The target was a RidA family protein from Burkholderiaceae.

Target sequence: MNAFPIVRTAGNARMSKMVRAGNLLFLAGQTSSGAPDAGTIEEQATVALARIDALLQQAGSSKQRLLSVTIYLKDIALFDRMNAVWQNWVDPEHLPARCTVQATLGLPELLVEFSVTAAV

Starting antibody Fv, numbered sequentially along each chain: VH: QVQLVQSGAEVKKPGASVKVSCKASGYTFTNHQMHWVRQAPGQGLEWMGYIFAGNGNTKYHQNFKDRVTMTRDTSISTAYMELSRLRSDDTAVYYCARETERLPGLNFFEYWGQGTTVTVSS VL: DIVMSQSPSSLSASVGDRVTITCKSSQSDSRSKFLPFFLAWYQQKPGKSPKLLIYWAHKRQSGVPDRFSGSGSGTDFTLTISSLQPEDFATYYCQQSANGITFGQGTKLEIK

Modelled complex:
Amino acid sequence: MNAFPIVRTAGNARMSKMVRAGNLLFLAGQTSSGAPDAGTIEEQATVALARIDALLQQAGSSKQRLLSVTIYLKDIALFDRMNAVWQNWVDPEHLPARCTVQATLGLPELLVEFSVTAAV
Amino acid sequence: QVQLVQSGAEVKKPGASVKVSCKASGYTFTNHQMHWVRQAPGQGLEWMGYIFAGNGNTKYHQNFKDRVTMTRDTSISTAYMELSRLRSDDTAVYYCARETERLPGLNFFEYWGQGTTVTVSS
Amino acid sequence: DIVMSQSPSSLSASVGDRVTITCKSSQSDSRSKFLPFFLAWYQQKPGKSPKLLIYWAHKRQSGVPDRFSGSGSGTDFTLTISSLQPEDFATYYCQQSANGITFGQGTKLEIK
Repeated sequence: MNAFPIVRTAGNARMSKMVRAGNLLFLAGQTSSGAPDAGTIEEQATVALARIDALLQQAGSSKQRLLSVTIYLKDIALFDRMNAVWQNWVDPEHLPARCTVQATLGLPELLVEFSVTAAV
Repeated sequence: QVQLVQSGAEVKKPGASVKVSCKASGYTFTNHQMHWVRQAPGQGLEWMGYIFAGNGNTKYHQNFKDRVTMTRDTSISTAYMELSRLRSDDTAVYYCARETERLPGLNFFEYWGQGTTVTVSS
Repeated sequence: DIVMSQSPSSLSASVGDRVTITCKSSQSDSRSKFLPFFLAWYQQKPGKSPKLLIYWAHKRQSGVPDRFSGSGSGTDFTLTISSLQPEDFATYYCQQSANGITFGQGTKLEIK
């Protein structure tokens, strides 16, 4: 492993909000947690993607520099509805590698979580 | 309780610079962006840009990017906005603002400084 | 940038009146269906900083009286004050944050 700087933006007692390693940026999993009015998959995905956008911008990156995105859905039947929000948000000229799977999420009200790696 | 307290009114001549401060309290300064919004007399609100307090990264509106510099001093939880080469149409009230805690990234400004009047007159 | 056009520019009304202020976005493509998630309303009284009233086009901020309501979809949004009170004399601004951050030009509400 090359010796390069690692910069951690504080999150909470258990994790960083984001970690930069050289030119790579790793975001903590992004959800709509703390936004109780976001009930539908459309609302939750919109909030989570806006949070991703904000973190990327704070780090000097952008959604045009996404590398890898893993999408966890509580119910895979939500796939097409989540995709409609995603396609409205993502830059079609700079699509990341993407994988979508069904998973039990960390809080019962959550329908979607995004795991994001980007270039700075 | 979140508070944003700005420096006092300034009177400047055209061509000068002004540096407005915004002291934050009641939250972790380095975890948030600080936005700047100005309002010319009798006019609406104009977003100027932000600085992320944690690392100093900035984003400026195109109308200001050649003249504005946003900085911060994390030791005193204070953000600064400096506007150079002032013109008479830069006469305005300048606000610092922070977004609501619940919806990060959506830029709904819940917290505002009291405003700093900058008057540019020859 | 998305332009937010408010109507009317000013109006006069009496205490107890129902007041409606509109805001129209220049964003006219399919992305406009997501604009409500990025739409807010602010109140600004003379000599004071703006106060957030409504976010997500229709959600009231904590501490905002229920006579204030927001509605709209697509490109057209409305702020309604159901029964105007003396303290509601102010200028009102809509804001979008979907693409950049822009404010409407404002609507000045004067009480007769």

Nothing here was measured; every structure and effect on binding is a prediction.

## Trial 1: Light-chain F38Y

The F38Y variant, altered in CDR-L1, was predicted to bind the target far more avidly than the starting design. Both rings lay against Thr46 in a target helix, and the added hydroxyl had no evident partner. Elsewhere, heavy-chain Gln33 gained a hydrogen bond to target Gln57. A small shift in the antibody's seating may have helped, but the local contacts did not explain so large a gain. This variant became the running best.

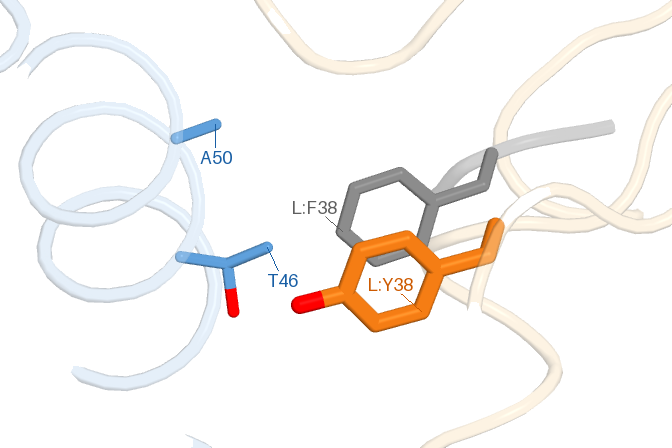
Light-chain F38Y beside target Thr46 and Ala50, with the old side chain gray, the new one orange and target residues blue. Each close-up shows one of several predicted models, with close polar atoms joined by dashes; the text follows the consensus of the predictions, so the two can differ.

## Trial 2: Light-chain R31Q

As a result of R31Q in CDR-L1, predicted affinity was essentially neither gained nor lost. Arginine had rested against target Asn88, which the shorter, neutral glutamine only grazed. Neither that packing nor the positive charge appeared to contribute much. The running best kept Arg31.

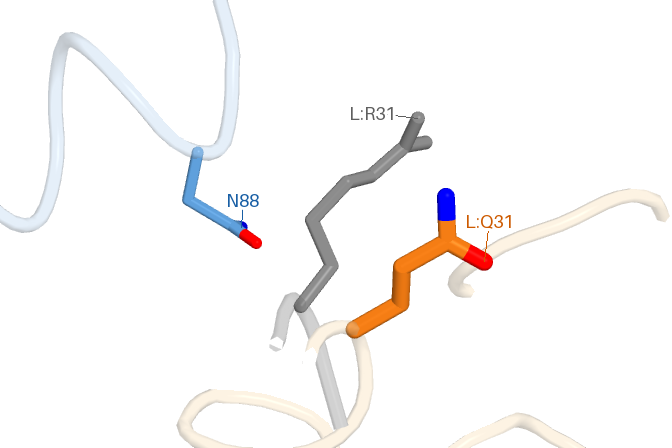
Light-chain R31Q beside target Asn88.

## Trial 3: Heavy-chain L106F

For L106F in CDR-H3, binding was expected to hold. Leucine had contacted target Ala50, and the larger phenylalanine also reached Thr46 and Val47. Heavy-chain Leu103 picked up target Pro36, but target Asp37 lost its hydrogen bond with light-chain Tyr55 and its packing with light-chain Trp56. The gains and losses may have cancelled, and Leu106 stayed.

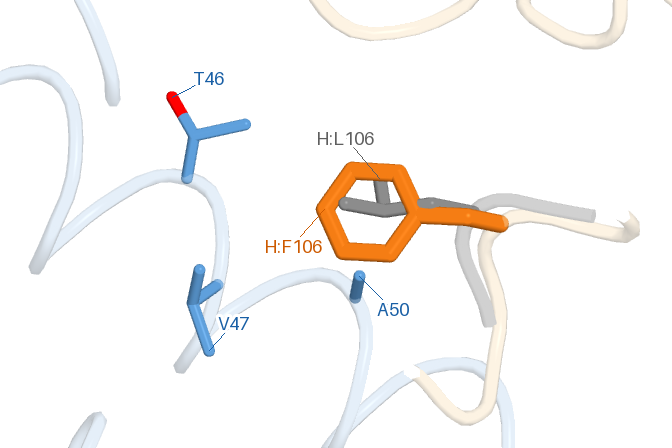
Heavy-chain L106F with target Thr46, Val47 and Ala50.

## Trial 4: Light-chain K59V

The K59V variant, altered in CDR-L2, was predicted to bind far less avidly than the running best. Lysine had lain against target Asp37, donated a hydrogen bond to its backbone and formed a salt bridge with target Glu43. The variant could not be placed reliably on the target, plausibly because short, nonpolar valine can supply neither polar interaction. Lys59 was retained.

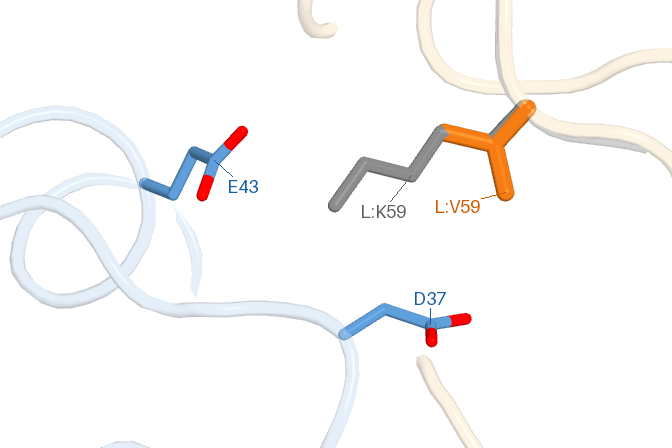
Light-chain K59V, overlaid on the earlier design's pose, with target Asp37 and Glu43.

## Trial 5: Light-chain W56K

As a result of W56K in CDR-L2, a great deal of predicted affinity was lost. Tryptophan had spanned Asp37 and Ala38 in a target loop and Glu43 and Val47 in the adjoining helix. Lysine might seem suited to the two acidic residues, yet no dependable complex emerged. A flexible chain probably could not replace the broad indole surface, and Trp56 stayed.

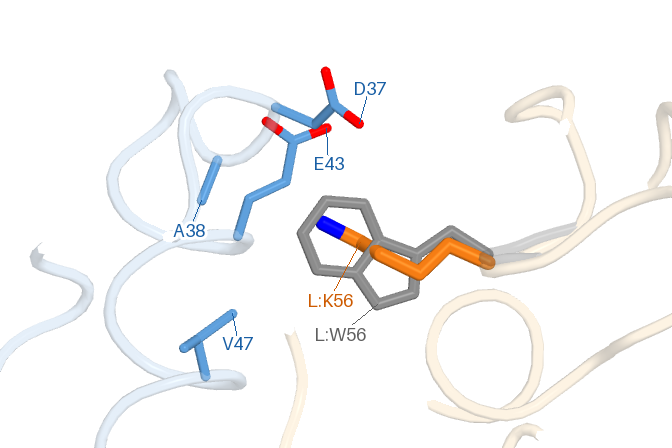
Light-chain W56K, overlaid on the earlier design's pose, with target Asp37, Ala38, Glu43 and Val47.

## Trial 6: Light-chain Y38R

For Y38R, binding was expected to fall sharply. Tyrosine, like phenylalanine before it, had set a ring against target Thr46, whereas the arginine variant had no well-defined binding arrangement. This suggested that the site suited a neutral aromatic group better than a long, charged one. Tyr38 was kept.

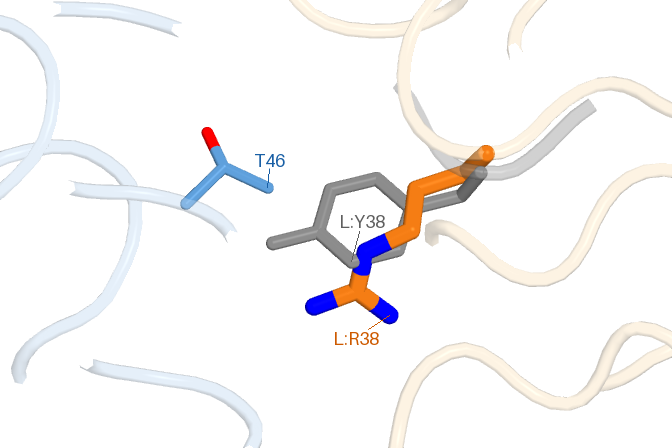
Light-chain Y38R beside target Thr46.

## Trial 7: Light-chain F37G

The F37G variant, altered in CDR-L1, was predicted to bind much less avidly than the running best. Phenylalanine had covered Glu42, Glu43 and Thr46 along the target helix. Glycine removed the whole side chain and may also have loosened the antibody loop, although the variant's position was too uncertain to show new contacts. Phe37 remained.

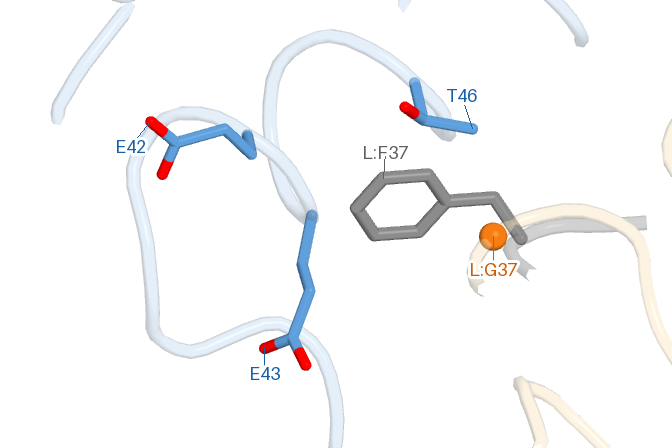
Light-chain F37G with target Glu42, Glu43 and Thr46.

## Trial 8: Heavy-chain G105W

As a result of G105W in CDR-H3, computed affinity dropped steeply. Glycine had only brushed target Ala50 and Ala54, and the tryptophan variant yielded no trustworthy complex. Sparse contact need not mean spare room: the loop probably ran too close to the helix to admit an indole. Gly105 was retained.

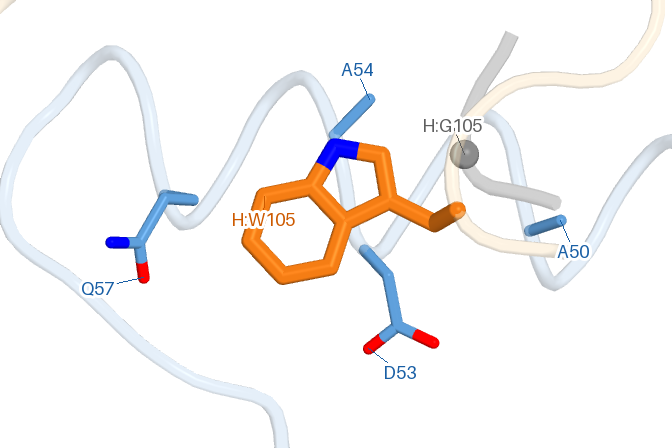
Heavy-chain G105W with target Ala50, Asp53, Ala54 and Gln57.

## Trial 9: Light-chain R31N

For R31N, binding was expected to stay about level. Asparagine, like glutamine, reduced the packing against target Asn88 to a glancing touch. The hydrogen bond from heavy-chain Gln33 to target Gln57 also disappeared, which argued against that bond alone explaining the gain from light-chain F38Y. The running best was unchanged.

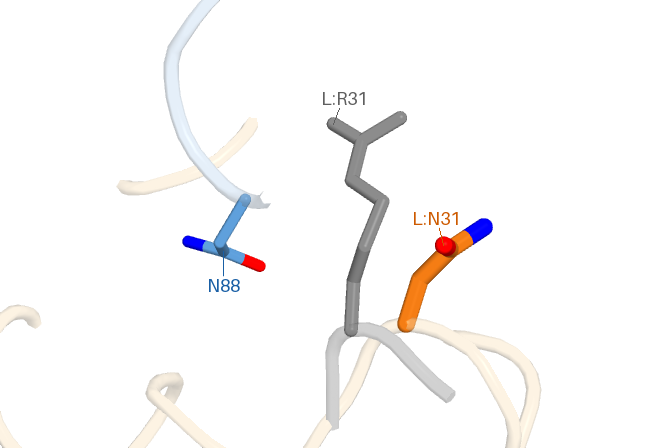
Light-chain R31N beside target Asn88.

## Trial 10: Heavy-chain Q33Y

The Q33Y variant, altered in CDR-H1, was predicted to bind more avidly than the running best. Glutamine had formed a hydrogen bond with target Gln57. Tyrosine instead hydrogen-bonded to the backbone of target Ala54 and Gln58 and packed against Ala54. The benefit probably came from combining a ring that could cover the small alanine with a hydroxyl that could reach the backbone. The mutation joined light-chain F38Y in the running best.

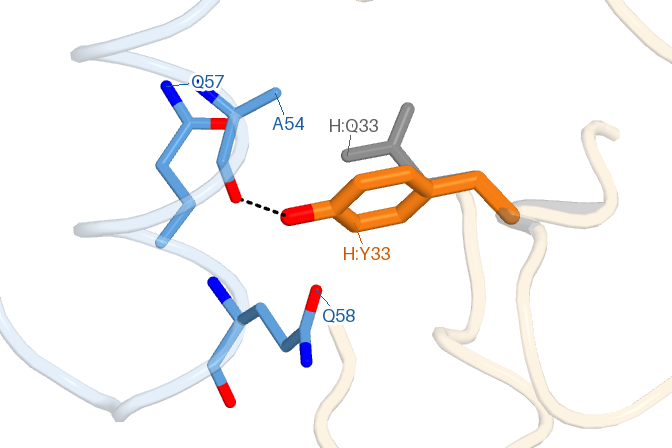
Heavy-chain Q33Y with target Ala54, Gln57 and Gln58.

## Trial 11: Light-chain F34T

As a result of F34T in CDR-L1, predicted affinity declined. Phenylalanine had lain across Ala84, Val85 and Asn88 on a second target helix, while threonine kept only Asn88. Uncovering the two nonpolar residues was the likely cost, and Phe34 stayed.

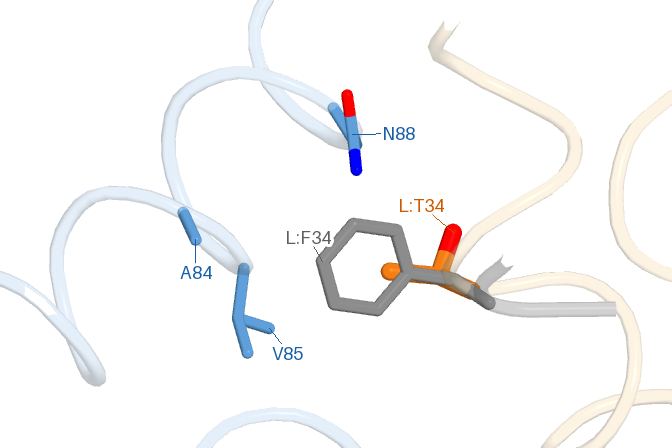
Light-chain F34T with target Ala84, Val85 and Asn88.

## Trial 12: Heavy-chain Y33E

For Y33E, binding was expected to fall. The backbone hydrogen bonds and the packing against target Ala54 gave way to faint contact with target Gln58. Glutamate lacks a ring and, when charged, cannot donate a hydrogen bond to a backbone carbonyl, which could account for the change. The salt bridge between light-chain Lys59 and target Glu43 was also lost. Tyr33 was kept.

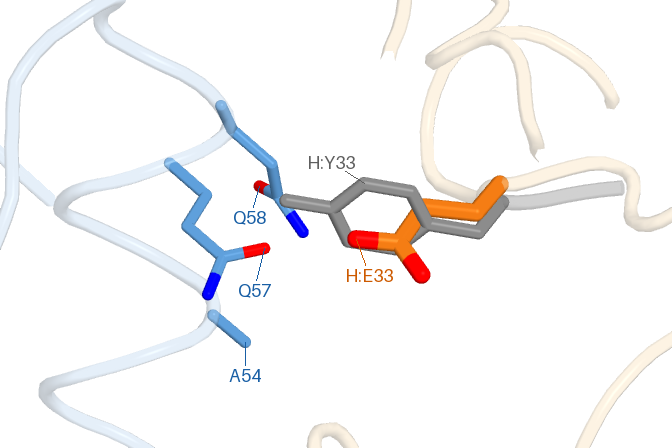
Heavy-chain Y33E with target Ala54, Gln57 and Gln58.

## Trial 13: Heavy-chain P104R

The P104R variant, altered in CDR-H3, was predicted to bind more avidly than the running best. Proline had leaned on target Arg51, whereas arginine met Ala54, about a helical turn farther along. Heavy-chain Leu103 lost its packing with target Val47, as did light-chain Lys59 with target Asp37. These contacts did not explain the improvement, although removing proline's backbone constraint may have let the loop settle more favorably. The mutation was carried forward.

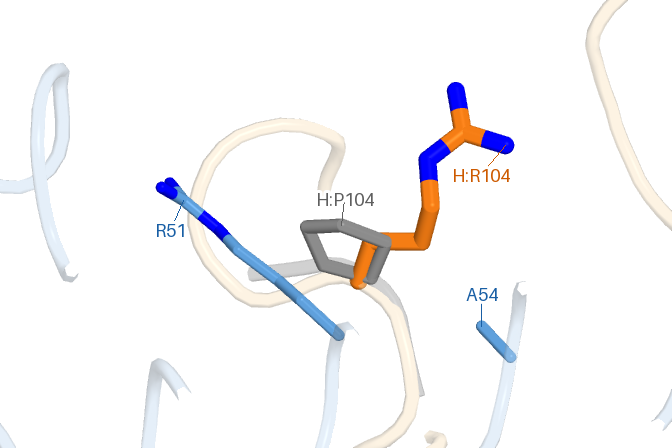
Heavy-chain P104R with target Arg51 and Ala54.

## Trial 14: Light-chain W56H

As a result of W56H, much of the predicted affinity was lost. Tryptophan had still bridged target Asp37, Ala38, Glu43 and Val47, and the histidine variant could not be positioned with any certainty. Together with the lysine result, this suggested a need for a large, mostly nonpolar face, which a small polar ring could not provide. Trp56 remained.

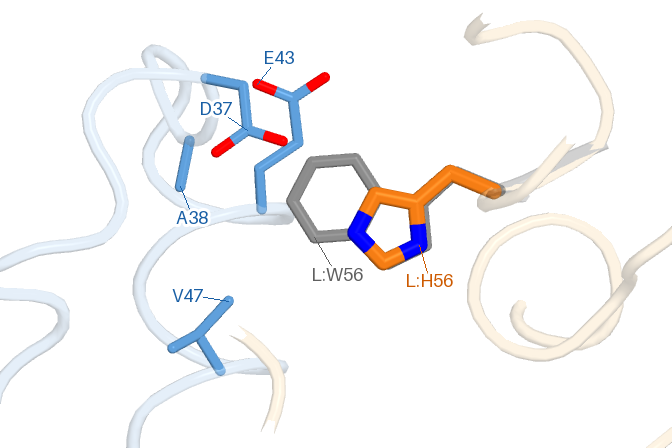
Light-chain W56H, overlaid on the earlier design's pose, with target Asp37, Ala38, Glu43 and Val47.

## The final design and the target's preferences

The best design in the series carried light-chain F38Y and heavy-chain Q33Y/P104R. It was predicted to bind far better than the start, through a confidently modelled interface.

Final sequences: VH: QVQLVQSGAEVKKPGASVKVSCKASGYTFTNHYMHWVRQAPGQGLEWMGYIFAGNGNTKYHQNFKDRVTMTRDTSISTAYMELSRLRSDDTAVYYCARETERLRGLNFFEYWGQGTTVTVSS VL: DIVMSQSPSSLSASVGDRVTITCKSSQSDSRSKFLPFYLAWYQQKPGKSPKLLIYWAHKRQSGVPDRFSGSGSGTDFTLTISSLQPEDFATYYCQQSANGITFGQGTKLEIK

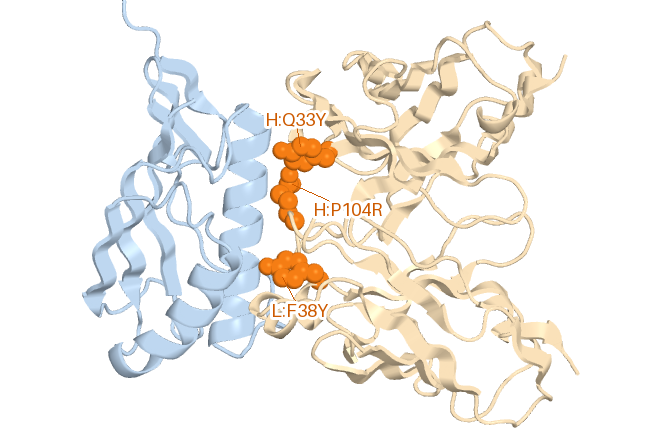
The whole final complex, with the target pale blue, the binder pale orange and the side chains from light-chain F38Y and heavy-chain Q33Y/P104R as orange spheres.

On the light chain, the predictions favored broad aromatic side chains: Trp56 across the target's Asp37 loop and neighboring helix, Phe37 over target Glu42, Glu43 and Thr46, and Phe34 over target Ala84, Val85 and Asn88. Tyrosine was strongly preferred at position 38, although it was not among the main contacts of the final complex. Position 59 favored lysine, whose reach and positive charge suited target Glu43 and the Asp37 backbone. Position 31 tolerated either amide side chain.

On the heavy chain, the predictions favored a ring with a hydrogen-bond donor at position 33, arginine over proline at 104 and glycine over tryptophan at 105, all near target Ala54. Position 106 accepted leucine or phenylalanine against target Ala50. Heavy-chain Tyr50, Phe52, Asn55 and Asn57 engaged target Gln57 or Gln58, and heavy-chain Arg102 and light-chain Tyr55 engaged target Asp37, but none of these was varied.

The changes to avoid, according to the predictions, were replacing the contacting aromatic residues with smaller or charged ones, putting a short nonpolar residue in place of light-chain Lys59, and forcing a bulky side chain into heavy-chain position 105.